Reading the interface between an antibody Fv and PurS

The target is PurS, a subunit of bacterial phosphoribosylformylglycinamidine synthase, an enzyme of purine biosynthesis. The site covers strands carrying both nonpolar and polar side chains, along with basic residues in loops and charged residues on a helix.

Target sequence: MRYNIRIAVERKKGVADPEGKTIFEALGRLGYEKVKSVRVAKLFDVVINAKNENEAKSVAEEISERVLSNPVIETFTILSISETGDGGNE

Starting antibody: VH: EVQLVESGGGLVQPGGSLRLSCAASGFTISDYNIHWVRQAPGKGLEWVASILIGEDLISYADSVKGRFTISADTSKNTAYLQMNSLRAEDTAVYYCARGPYSLFLHYMDYWGQGTLVTVSS VL: DIQMTQSPSSLSASVGDRVTITCRASQSISYNLAWYQQKPGKAPKLLIYSVDKLQSGVPSRFSGSRSGTDFTLTISSLQPEDFATYYCQQFDVSNSITITFGQGTKVEIK

Folding the sequences together gives this model.
Amino acid sequence: MRYNIRIAVERKKGVADPEGKTIFEALGRLGYEKVKSVRVAKLFDVVINAKNENEAKSVAEEISERVLSNPVIETFTILSISETGDGGNE
Amino acid sequence: EVQLVESGGGLVQPGGSLRLSCAASGFTISDYNIHWVRQAPGKGLEWVASILIGEDLISYADSVKGRFTISADTSKNTAYLQMNSLRAEDTAVYYCARGPYSLFLHYMDYWGQGTLVTVSS
Amino acid sequence: DIQMTQSPSSLSASVGDRVTITCRASQSISYNLAWYQQKPGKAPKLLIYSVDKLQSGVPSRFSGSRSGTDFTLTISSLQPEDFATYYCQQFDVSNSITITFGQGTKVEIK
């Protein structure tokens, strides 16, 4: 079965967010002073072939920890797991 | 060692205001999400508001939007809930709770003891 | 908003029984669900987060699972200290944070 898994990867507290900082400073220079902060995270949509949801989740957790994130400076969160059915992406 | 202590509850008339405090010890509040959750007498739990203090990200339940304001003072390691235009249905024990520093993950690992707010004529 | 419907509303069980509590989401868009235990006059206590992850210090007789929009808390062998009300909690971040609790399940000892 095919599973679509949405995974967020974000920096831990105290870890620099240079992209968020650069965007925030640019917004200030453009006059958007009502914007108080910007923080960037990564979103991954992953398609996994698995026997069941539990297997799909296990694979997603493994790749999130080993590949999609650096666990020293980042954490991951599985946001959703859904079965895409036959030919979910043509 | 992780503690959250709510204060500021009491009796107030409809239309009145109250400010609740959530004093934290054993951790720094800017490293976590802080949540307010209420429980009407004999009823279940209802989420009220959340703040991710380090990012100044704030969310409210629809039932309190425009009436309640969540805030924090990091120098006092304390979160606040300013409650205005209070109604009888706001009568509840108000808990503050801590969750992980995340945009996406909002379970609540430590809770305070709660403070009772009674809105009555 | 996502609604969480717990069943049963209450149950009576004996020490040693296997107890199962179900929480059903109105939509299947979120994986993240937590379970809490609340004793009378006390604050809630986190048992399980992210469907099936056991909080530190929580006995291994507690477990969680998911099948589609149905989430289950299981107590494999009920103990006298498990006499409490149990709540599920779900959060949705599709627009902004929305946090929803189930209505609770009261577990009473026969």

Antibody residues are marked HC for the heavy chain or LC for the light chain, and unmarked residues belong to PurS. Numbering runs sequentially along each chain. Every structure here is computed, and every outcome is inferred from those models rather than measured. Each round is compared with the parent sequence, meaning the best design up to that point.

Round 1. HC Asp31 in CDR-H1 rests against Lys13, while HC Phe104 in CDR-H3 lies across Ala8, Glu10, Ala41, Thr77 and Leu79. What follows from HC D31K with HC F104T?

Prediction: The variant ranks far worse, and the parent sequence stays. No reliable bound arrangement emerges, so new contacts cannot be described. Threonine may be too small to cover the patch, and lysine may repel Lys13, but their effects cannot be separated.

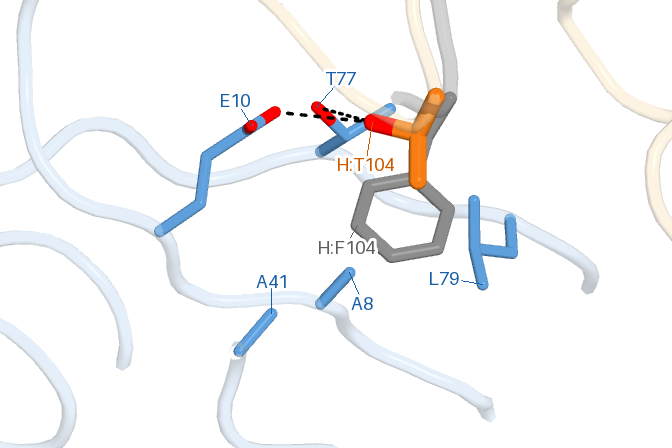
HC F104T is shown with the old side chain in gray, the new one in orange, and target Ala8, Glu10, Ala41, Thr77 and Leu79 in blue. Here and below, any dashes link polar atoms that lie close in one sampled model; the text follows the consensus of the predictions, so the two can differ.

Round 2. HC Leu103 in CDR-H3 contacts Arg39 and hydrogen-bonds to Glu10 through its backbone. LC Ile29 in CDR-L1 only grazes Leu79 and Ser80. How do HC L103F and LC I29N fare?

Prediction: Predicted binding is stronger, and both replacements are carried forward. HC Phe103 keeps the same contacts, and LC Asn29 gains a hydrogen bond to Ser82. An aromatic face may suit arginine's flat, charged end, though either replacement could account for the gain.

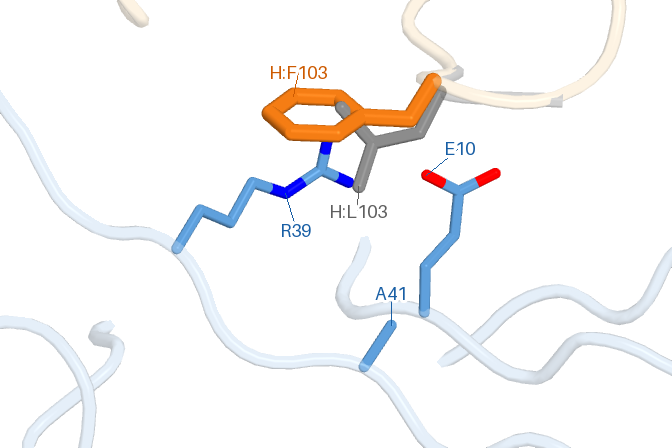
HC L103F appears beside target Glu10, Arg39 and Ala41.

Round 3. HC Asp31 now forms a salt bridge with Lys13, and HC Phe104 still covers the patch around Ala8 and Leu79. What do HC D31S and HC F104N do?

Prediction: The pair is heavily disfavored by the calculation and is dropped. The antibody cannot be placed on the target with confidence. A small polar amide is probably a poor substitute for the ring, and removing the aspartate's charge may add to the cost.

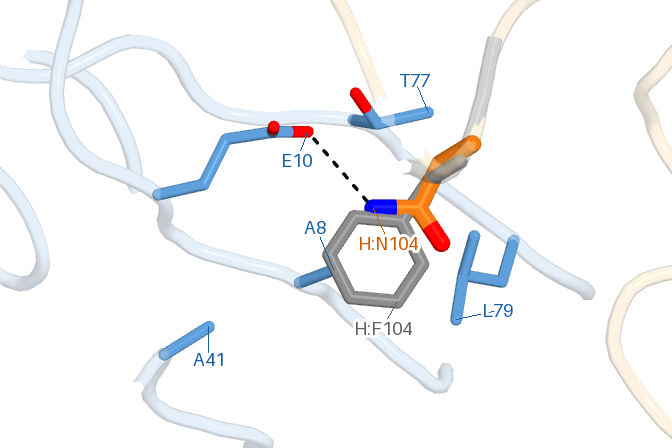
HC F104N is drawn with target Ala8, Glu10, Ala41, Thr77 and Leu79.

Round 4. HC Asp56 in CDR-H2 has no consistent contact with the target. What is the effect of HC D56Y?

Prediction: It scores about level with the parent sequence and is not kept. The tyrosine reaches Lys36 and Ser37, and LC Asn29 settles against Ser80, yet these added contacts bring no clear advantage.

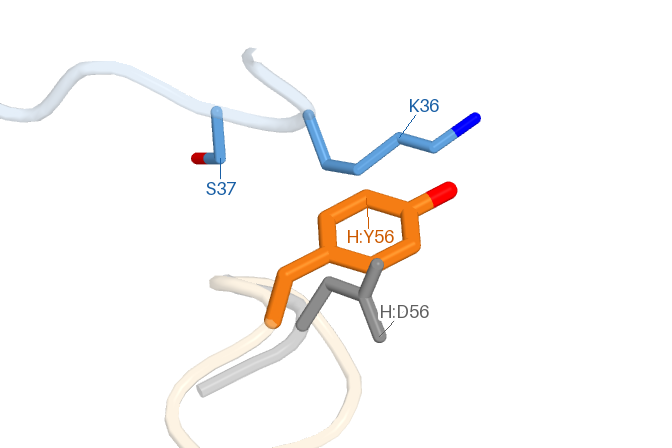
HC D56Y is shown near target Lys36 and Ser37.

Round 5. HC Phe104 sits on its patch, and LC Asp52 in CDR-L2 forms a salt bridge with Lys57 on the helix. How does HC F104W with LC D52N compare?

Prediction: It scores below the parent sequence. Tryptophan touches the same residues as phenylalanine, while LC Asn52 trades the salt bridge for a hydrogen bond. Lost charge pairing is a plausible cause, although the larger ring may also fit less well.

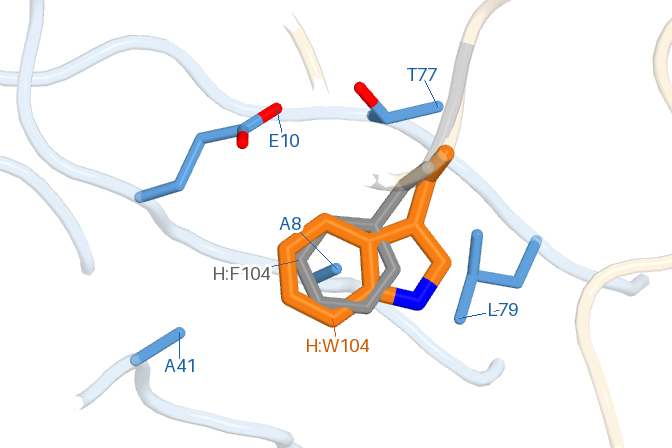
HC F104W appears among target Ala8, Glu10, Ala41, Thr77 and Leu79.

Round 6. HC Asp31 pairs with Lys13, and HC Ser102 in CDR-H3 hydrogen-bonds to Glu10. What happens with HC D31Q and HC S102K?

Prediction: The predicted effect is negative. HC Gln31 touches Lys13 without a salt bridge. HC Lys102 lies against Glu10 but hydrogen-bonds to Thr75 and Thr77, and HC Phe104 loses contact with Thr77. The long lysine may disturb the loop's fit, or the missing charge pair may be responsible.

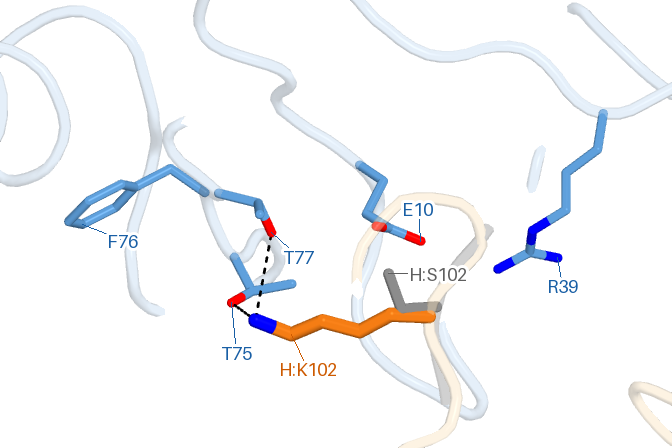
HC S102K is drawn with target Glu10, Arg39, Thr75, Phe76 and Thr77.

Round 7. HC Glu55 in CDR-H2 leans on Arg39. LC Tyr31 in CDR-L1 contacts Lys57, Ile78 and Ile81 and shares a backbone hydrogen bond with Leu79. Where do HC E55A and LC Y31P leave the design?

Prediction: Predicted binding is weaker. HC Ala55 still touches Arg39, and new backbone hydrogen bonds link it to Ser37 and LC Ser50 to Lys57. LC Pro31 meets Ile78, Ser80 and Ile81 but loses the Leu79 bond, and framework residue LC Arg66 loses its bond to the Ile81 backbone. Proline, which has no amide hydrogen, may disrupt pairing with this strand, though its effect is not isolated.

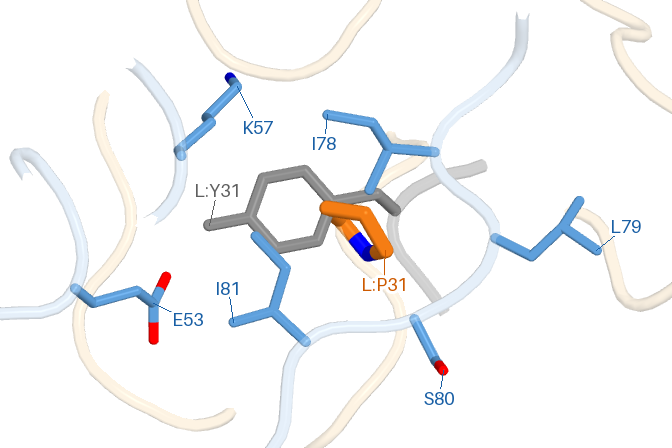
LC Y31P is shown with target Glu53, Lys57 and Ile78 through Ile81.

Round 8. HC Phe103 rests on Arg39, with its backbone bonded to Glu10. What does HC F103P do alone?

Prediction: It scores far below the parent sequence. Proline touches Glu10, but the hydrogen bond and the Arg39 contact are gone. Leucine and phenylalanine each provide both, which suggests that this position needs a free backbone amide and a sizeable side chain.

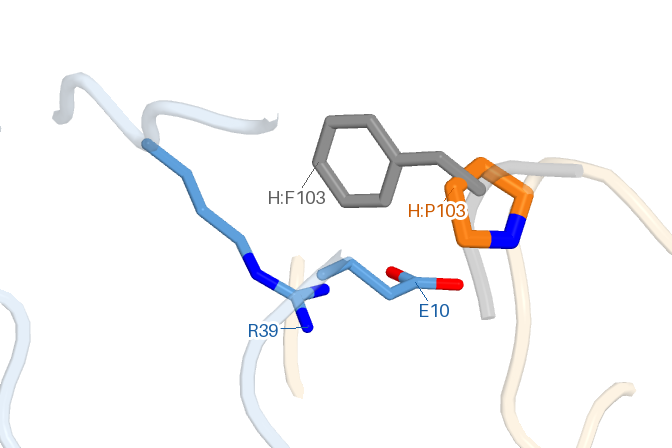
HC F103P appears next to target Glu10 and Arg39.

Round 9. In CDR-H2, HC Gly54 makes no lasting target contact, and HC Glu55 touches Arg39. How do HC G54D and HC E55D rank?

Prediction: The pair ranks better and joins the parent sequence. HC Asp54 forms a salt bridge with Lys13, against which HC Asp31 no longer packs, while HC Asp55 stays on Arg39. The new charge pair is a likely contributor, but the shorter acid next door may help too.

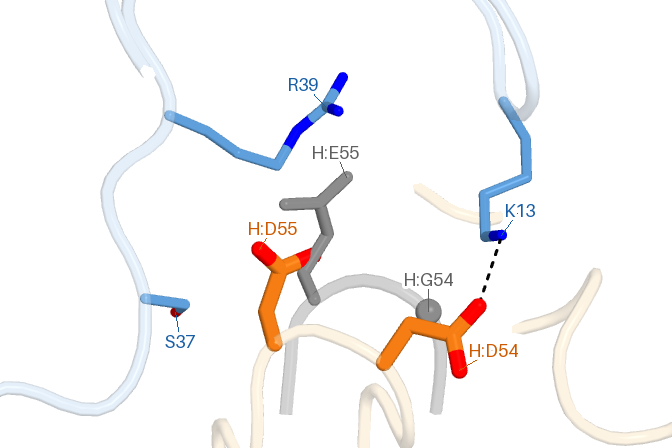
HC G54D and HC E55D are drawn with target Lys13, Ser37 and Arg39.

Round 10. LC Asn29 now only brushes Leu79. LC Tyr31 hydrogen-bonds to Lys57, lies along Ile78, Ser80 and Ile81, and pairs with the Leu79 backbone. What comes of LC N29L with LC Y31N?

Prediction: The calculation disfavors the pair. LC Leu29 gains a backbone bond with Ile81 and contacts Ile81 and Ser82. However, LC Asn31 retains only Ile78, and LC Asn32 loses its bond to the Ile78 backbone. Losing the tyrosine's network seems to outweigh what leucine adds.

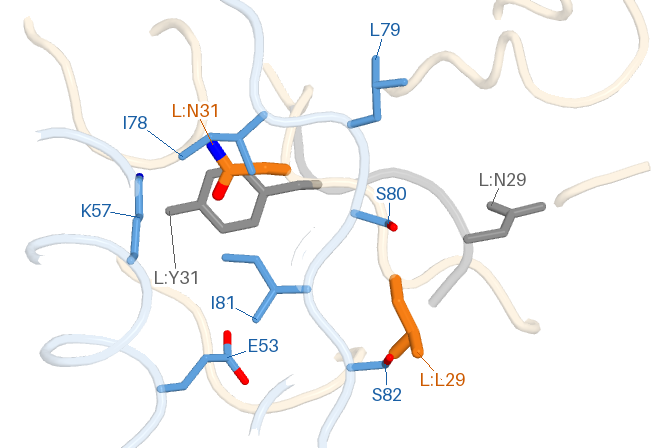
LC Y31N and LC N29L are shown with target Glu53, Lys57 and Ile78 through Ser82.

Round 11. HC Tyr101 in CDR-H3 lies against Lys13. How does HC Y101M fare?

Prediction: The design ranks worse. Methionine still touches Lys13, but HC Asp31 displaces HC Asp54 in packing there. Hydrogen bonds from LC Tyr31 to Lys57 and from LC Asn32 to Ile78 also disappear. The rigid ring may therefore help position the wider interface.

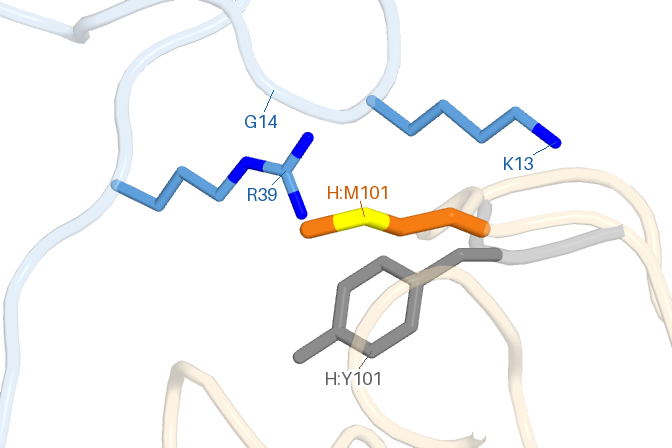
HC Y101M appears with target Lys13, Gly14 and Arg39.

Round 12. HC Ser102 hydrogen-bonds to Glu10, and HC Phe104 spans the patch that includes Thr77. What results from HC S102V and HC F104Y?

Prediction: Binding is predicted to weaken. Valine touches Glu10 without the hydrogen bond, tyrosine keeps the patch except for Thr77, and LC Arg66 stops packing against Glu53. Removing a hydroxyl beside an acid could be costly, as could adding one over a largely nonpolar surface.

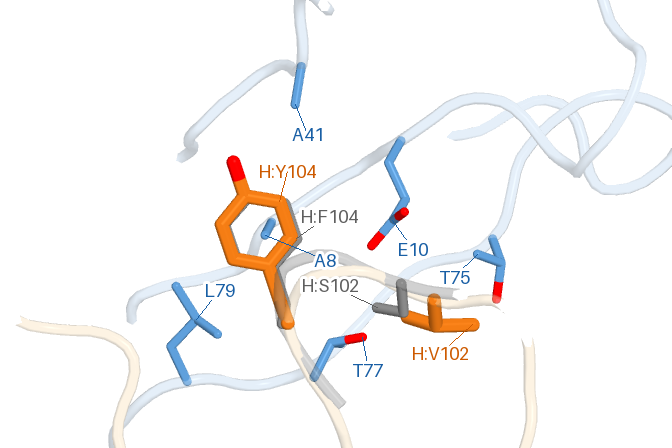
HC F104Y and HC S102V are drawn with target Ala8, Glu10, Ala41, Thr75, Thr77 and Leu79.

Round 13. HC Ser30 in CDR-H1 makes only glancing contact with Lys13. What is the effect of HC S30D?

Prediction: The ranking is essentially unchanged, so the parent sequence stays. Aspartate also just skims Lys13, probably from too far away to form a useful charge pair.

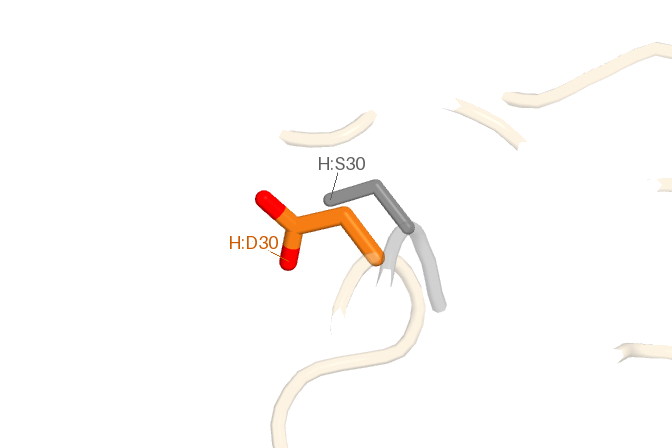
HC S30D is shown with no target residue close enough to draw.

Round 14. HC Leu105 in CDR-H3 sits against Thr77. How does HC L105W compare?

Prediction: Its predicted effect is negative. Tryptophan keeps that contact and adds a hydrogen bond to Thr77, but LC Asn32 loses its bond to the Ile78 backbone. The extra bulk may nudge the light chain out of place.

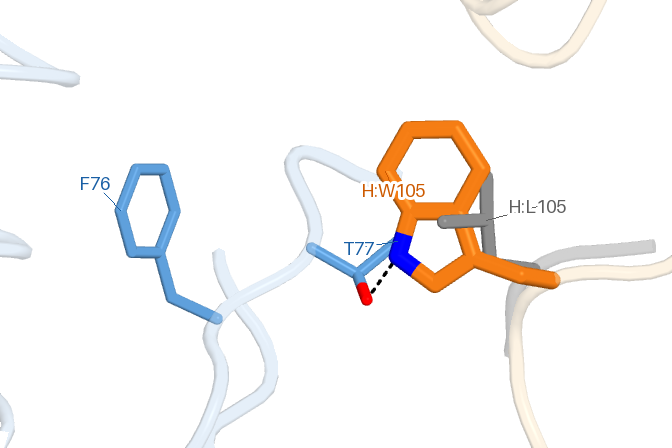
HC L105W appears beside target Phe76 and Thr77.

Round 15. LC Tyr31 links the strand around Leu79 to Lys57, which also forms a salt bridge with LC Asp52. What do LC Y31R and LC D52K do?

Prediction: Predicted binding is much weaker. LC Arg31 keeps the Leu79 backbone bond and pairs with Glu53, but both new side chains put positive charge near Lys57. LC Lys53 also loses its salt bridge with Glu61. Repulsion where there was attraction is a likely explanation.

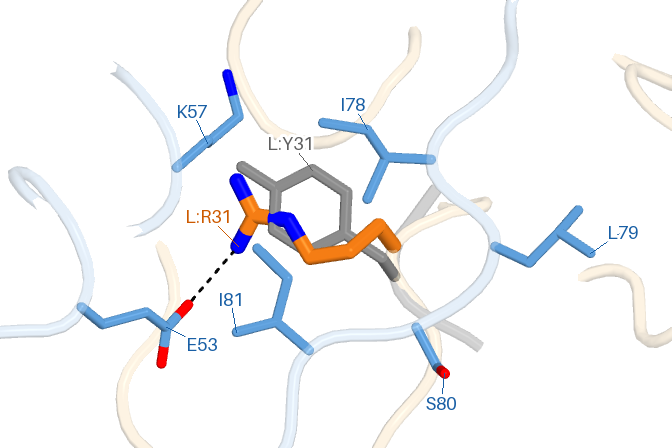
LC Y31R is drawn with target Glu53, Lys57 and Ile78 through Ile81.

Round 16. In the present parent sequence, HC Asp56 touches Lys36 and forms a salt bridge with it. How does HC D56Y fare in this setting?

Prediction: It is favored by the calculation and carried forward. Tyrosine lies against Lys36 without the salt bridge, so contacts alone do not explain the gain. The same replacement is neutral in round 4, before HC Asp54 and HC Asp55 arrive. It may now relieve crowding among neighboring negative charges.

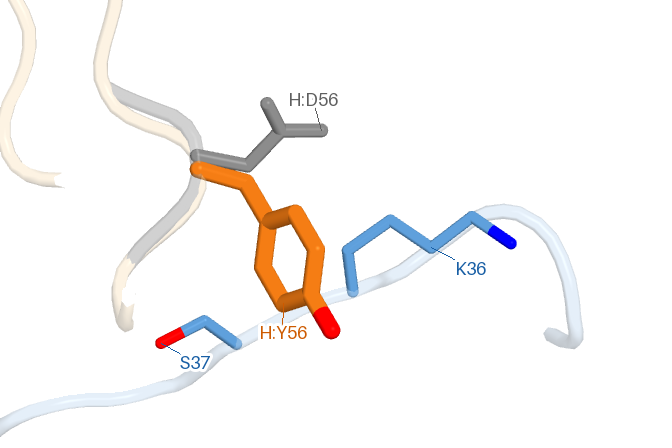
HC D56Y is shown alongside target Lys36 and Ser37.

Round 17. HC Phe104 covers its usual patch, and LC Lys53 in CDR-L2 pairs with Glu61 while lying near the like charge of Lys57. What happens with HC F104M and LC K53R?

Prediction: The variant scores below the parent sequence. Methionine keeps Ala8, Thr77 and Leu79 but misses Glu10 and Ala41. LC Arg53 hardly reaches Glu61, and LC Arg66 no longer packs against Glu53. Reduced coverage and the lost salt bridge could both contribute.

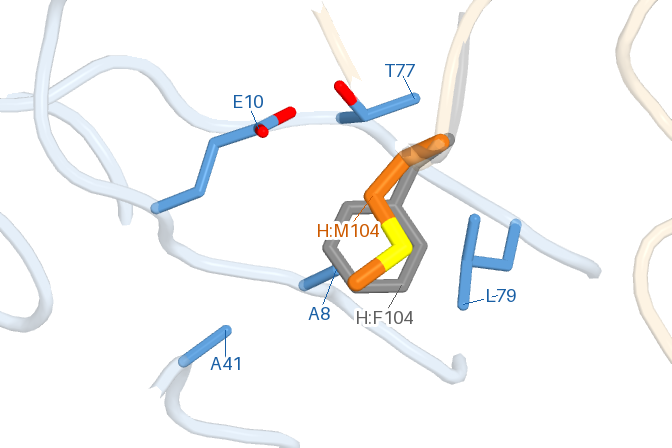
HC F104M appears with target Ala8, Glu10, Ala41, Thr77 and Leu79.

Round 18. HC Phe104 contacts Ala8, Glu10, Ala41, Thr77 and Leu79. What does HC F104M do by itself?

Prediction: It ranks worse and is dropped. Methionine reaches only Ala8 and Thr77, and LC Tyr31 loses contact with Ser80. This replacement is thus unfavorable on its own, probably because a flexible chain covers the patch less fully than a flat ring.

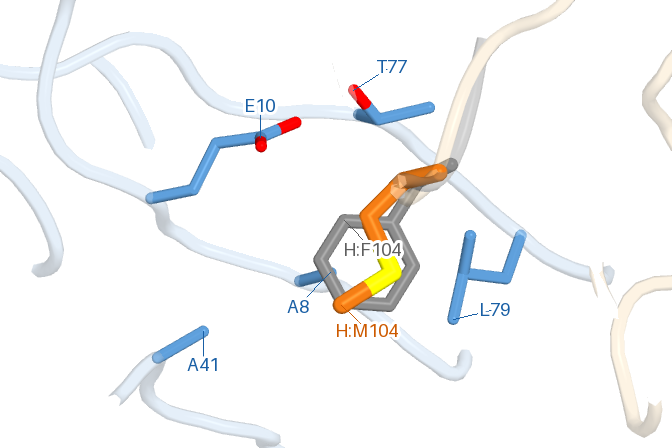
HC F104M is drawn among target Ala8, Glu10, Ala41, Thr77 and Leu79.

The best design overall comes from round 16 and carries HC G54D, HC E55D, HC D56Y, HC L103F and LC I29N. It ranks far better than the starting antibody, and its interface is predicted with confidence.

Final antibody: VH: EVQLVESGGGLVQPGGSLRLSCAASGFTISDYNIHWVRQAPGKGLEWVASILIDDYLISYADSVKGRFTISADTSKNTAYLQMNSLRAEDTAVYYCARGPYSFFLHYMDYWGQGTLVTVSS VL: DIQMTQSPSSLSASVGDRVTITCRASQSNSYNLAWYQQKPGKAPKLLIYSVDKLQSGVPSRFSGSRSGTDFTLTISSLQPEDFATYYCQQFDVSNSITITFGQGTKVEIK

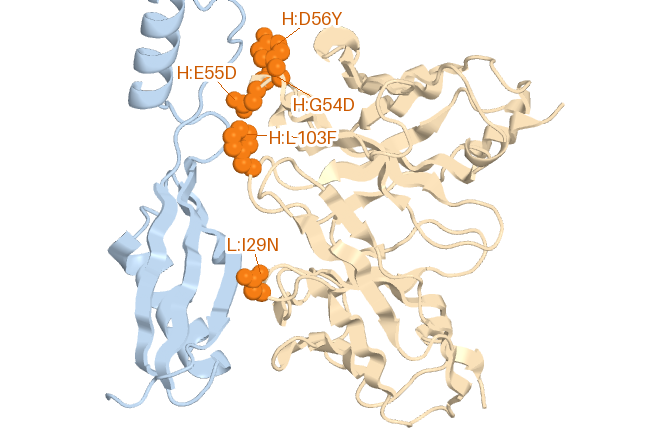
The final complex shows the target in pale blue and the antibody in pale orange, with side chains that differ from the start as orange spheres.

The predictions favor a binder whose CDR-H3 fits closely over the PurS strands. That means phenylalanine at HC 104 on the patch around Ala8 and Leu79, a small hydroxyl at HC 102 for Glu10, and a large side chain at HC 103 that reaches Arg39 while its backbone bonds to Glu10. Tyrosine at HC 101 and leucine at HC 105 flank them. Facing the basic loops, the favored combination is aspartates at HC 54 and HC 55 for Lys13 and Arg39, with tyrosine at HC 56 against Lys36.

On the light chain, the favored designs keep LC Tyr31 and LC Asn32 bonded to the target's backbone, while LC Asp52, LC Lys53 and LC Arg66 match the helix charges of Lys57, Glu61 and Glu53, though none of these positions is tested alone. The calculations argue against proline where the backbone forms hydrogen bonds, small polar or flexible residues at HC 104, extra bulk at HC 105, and added positive charge beside Lys57.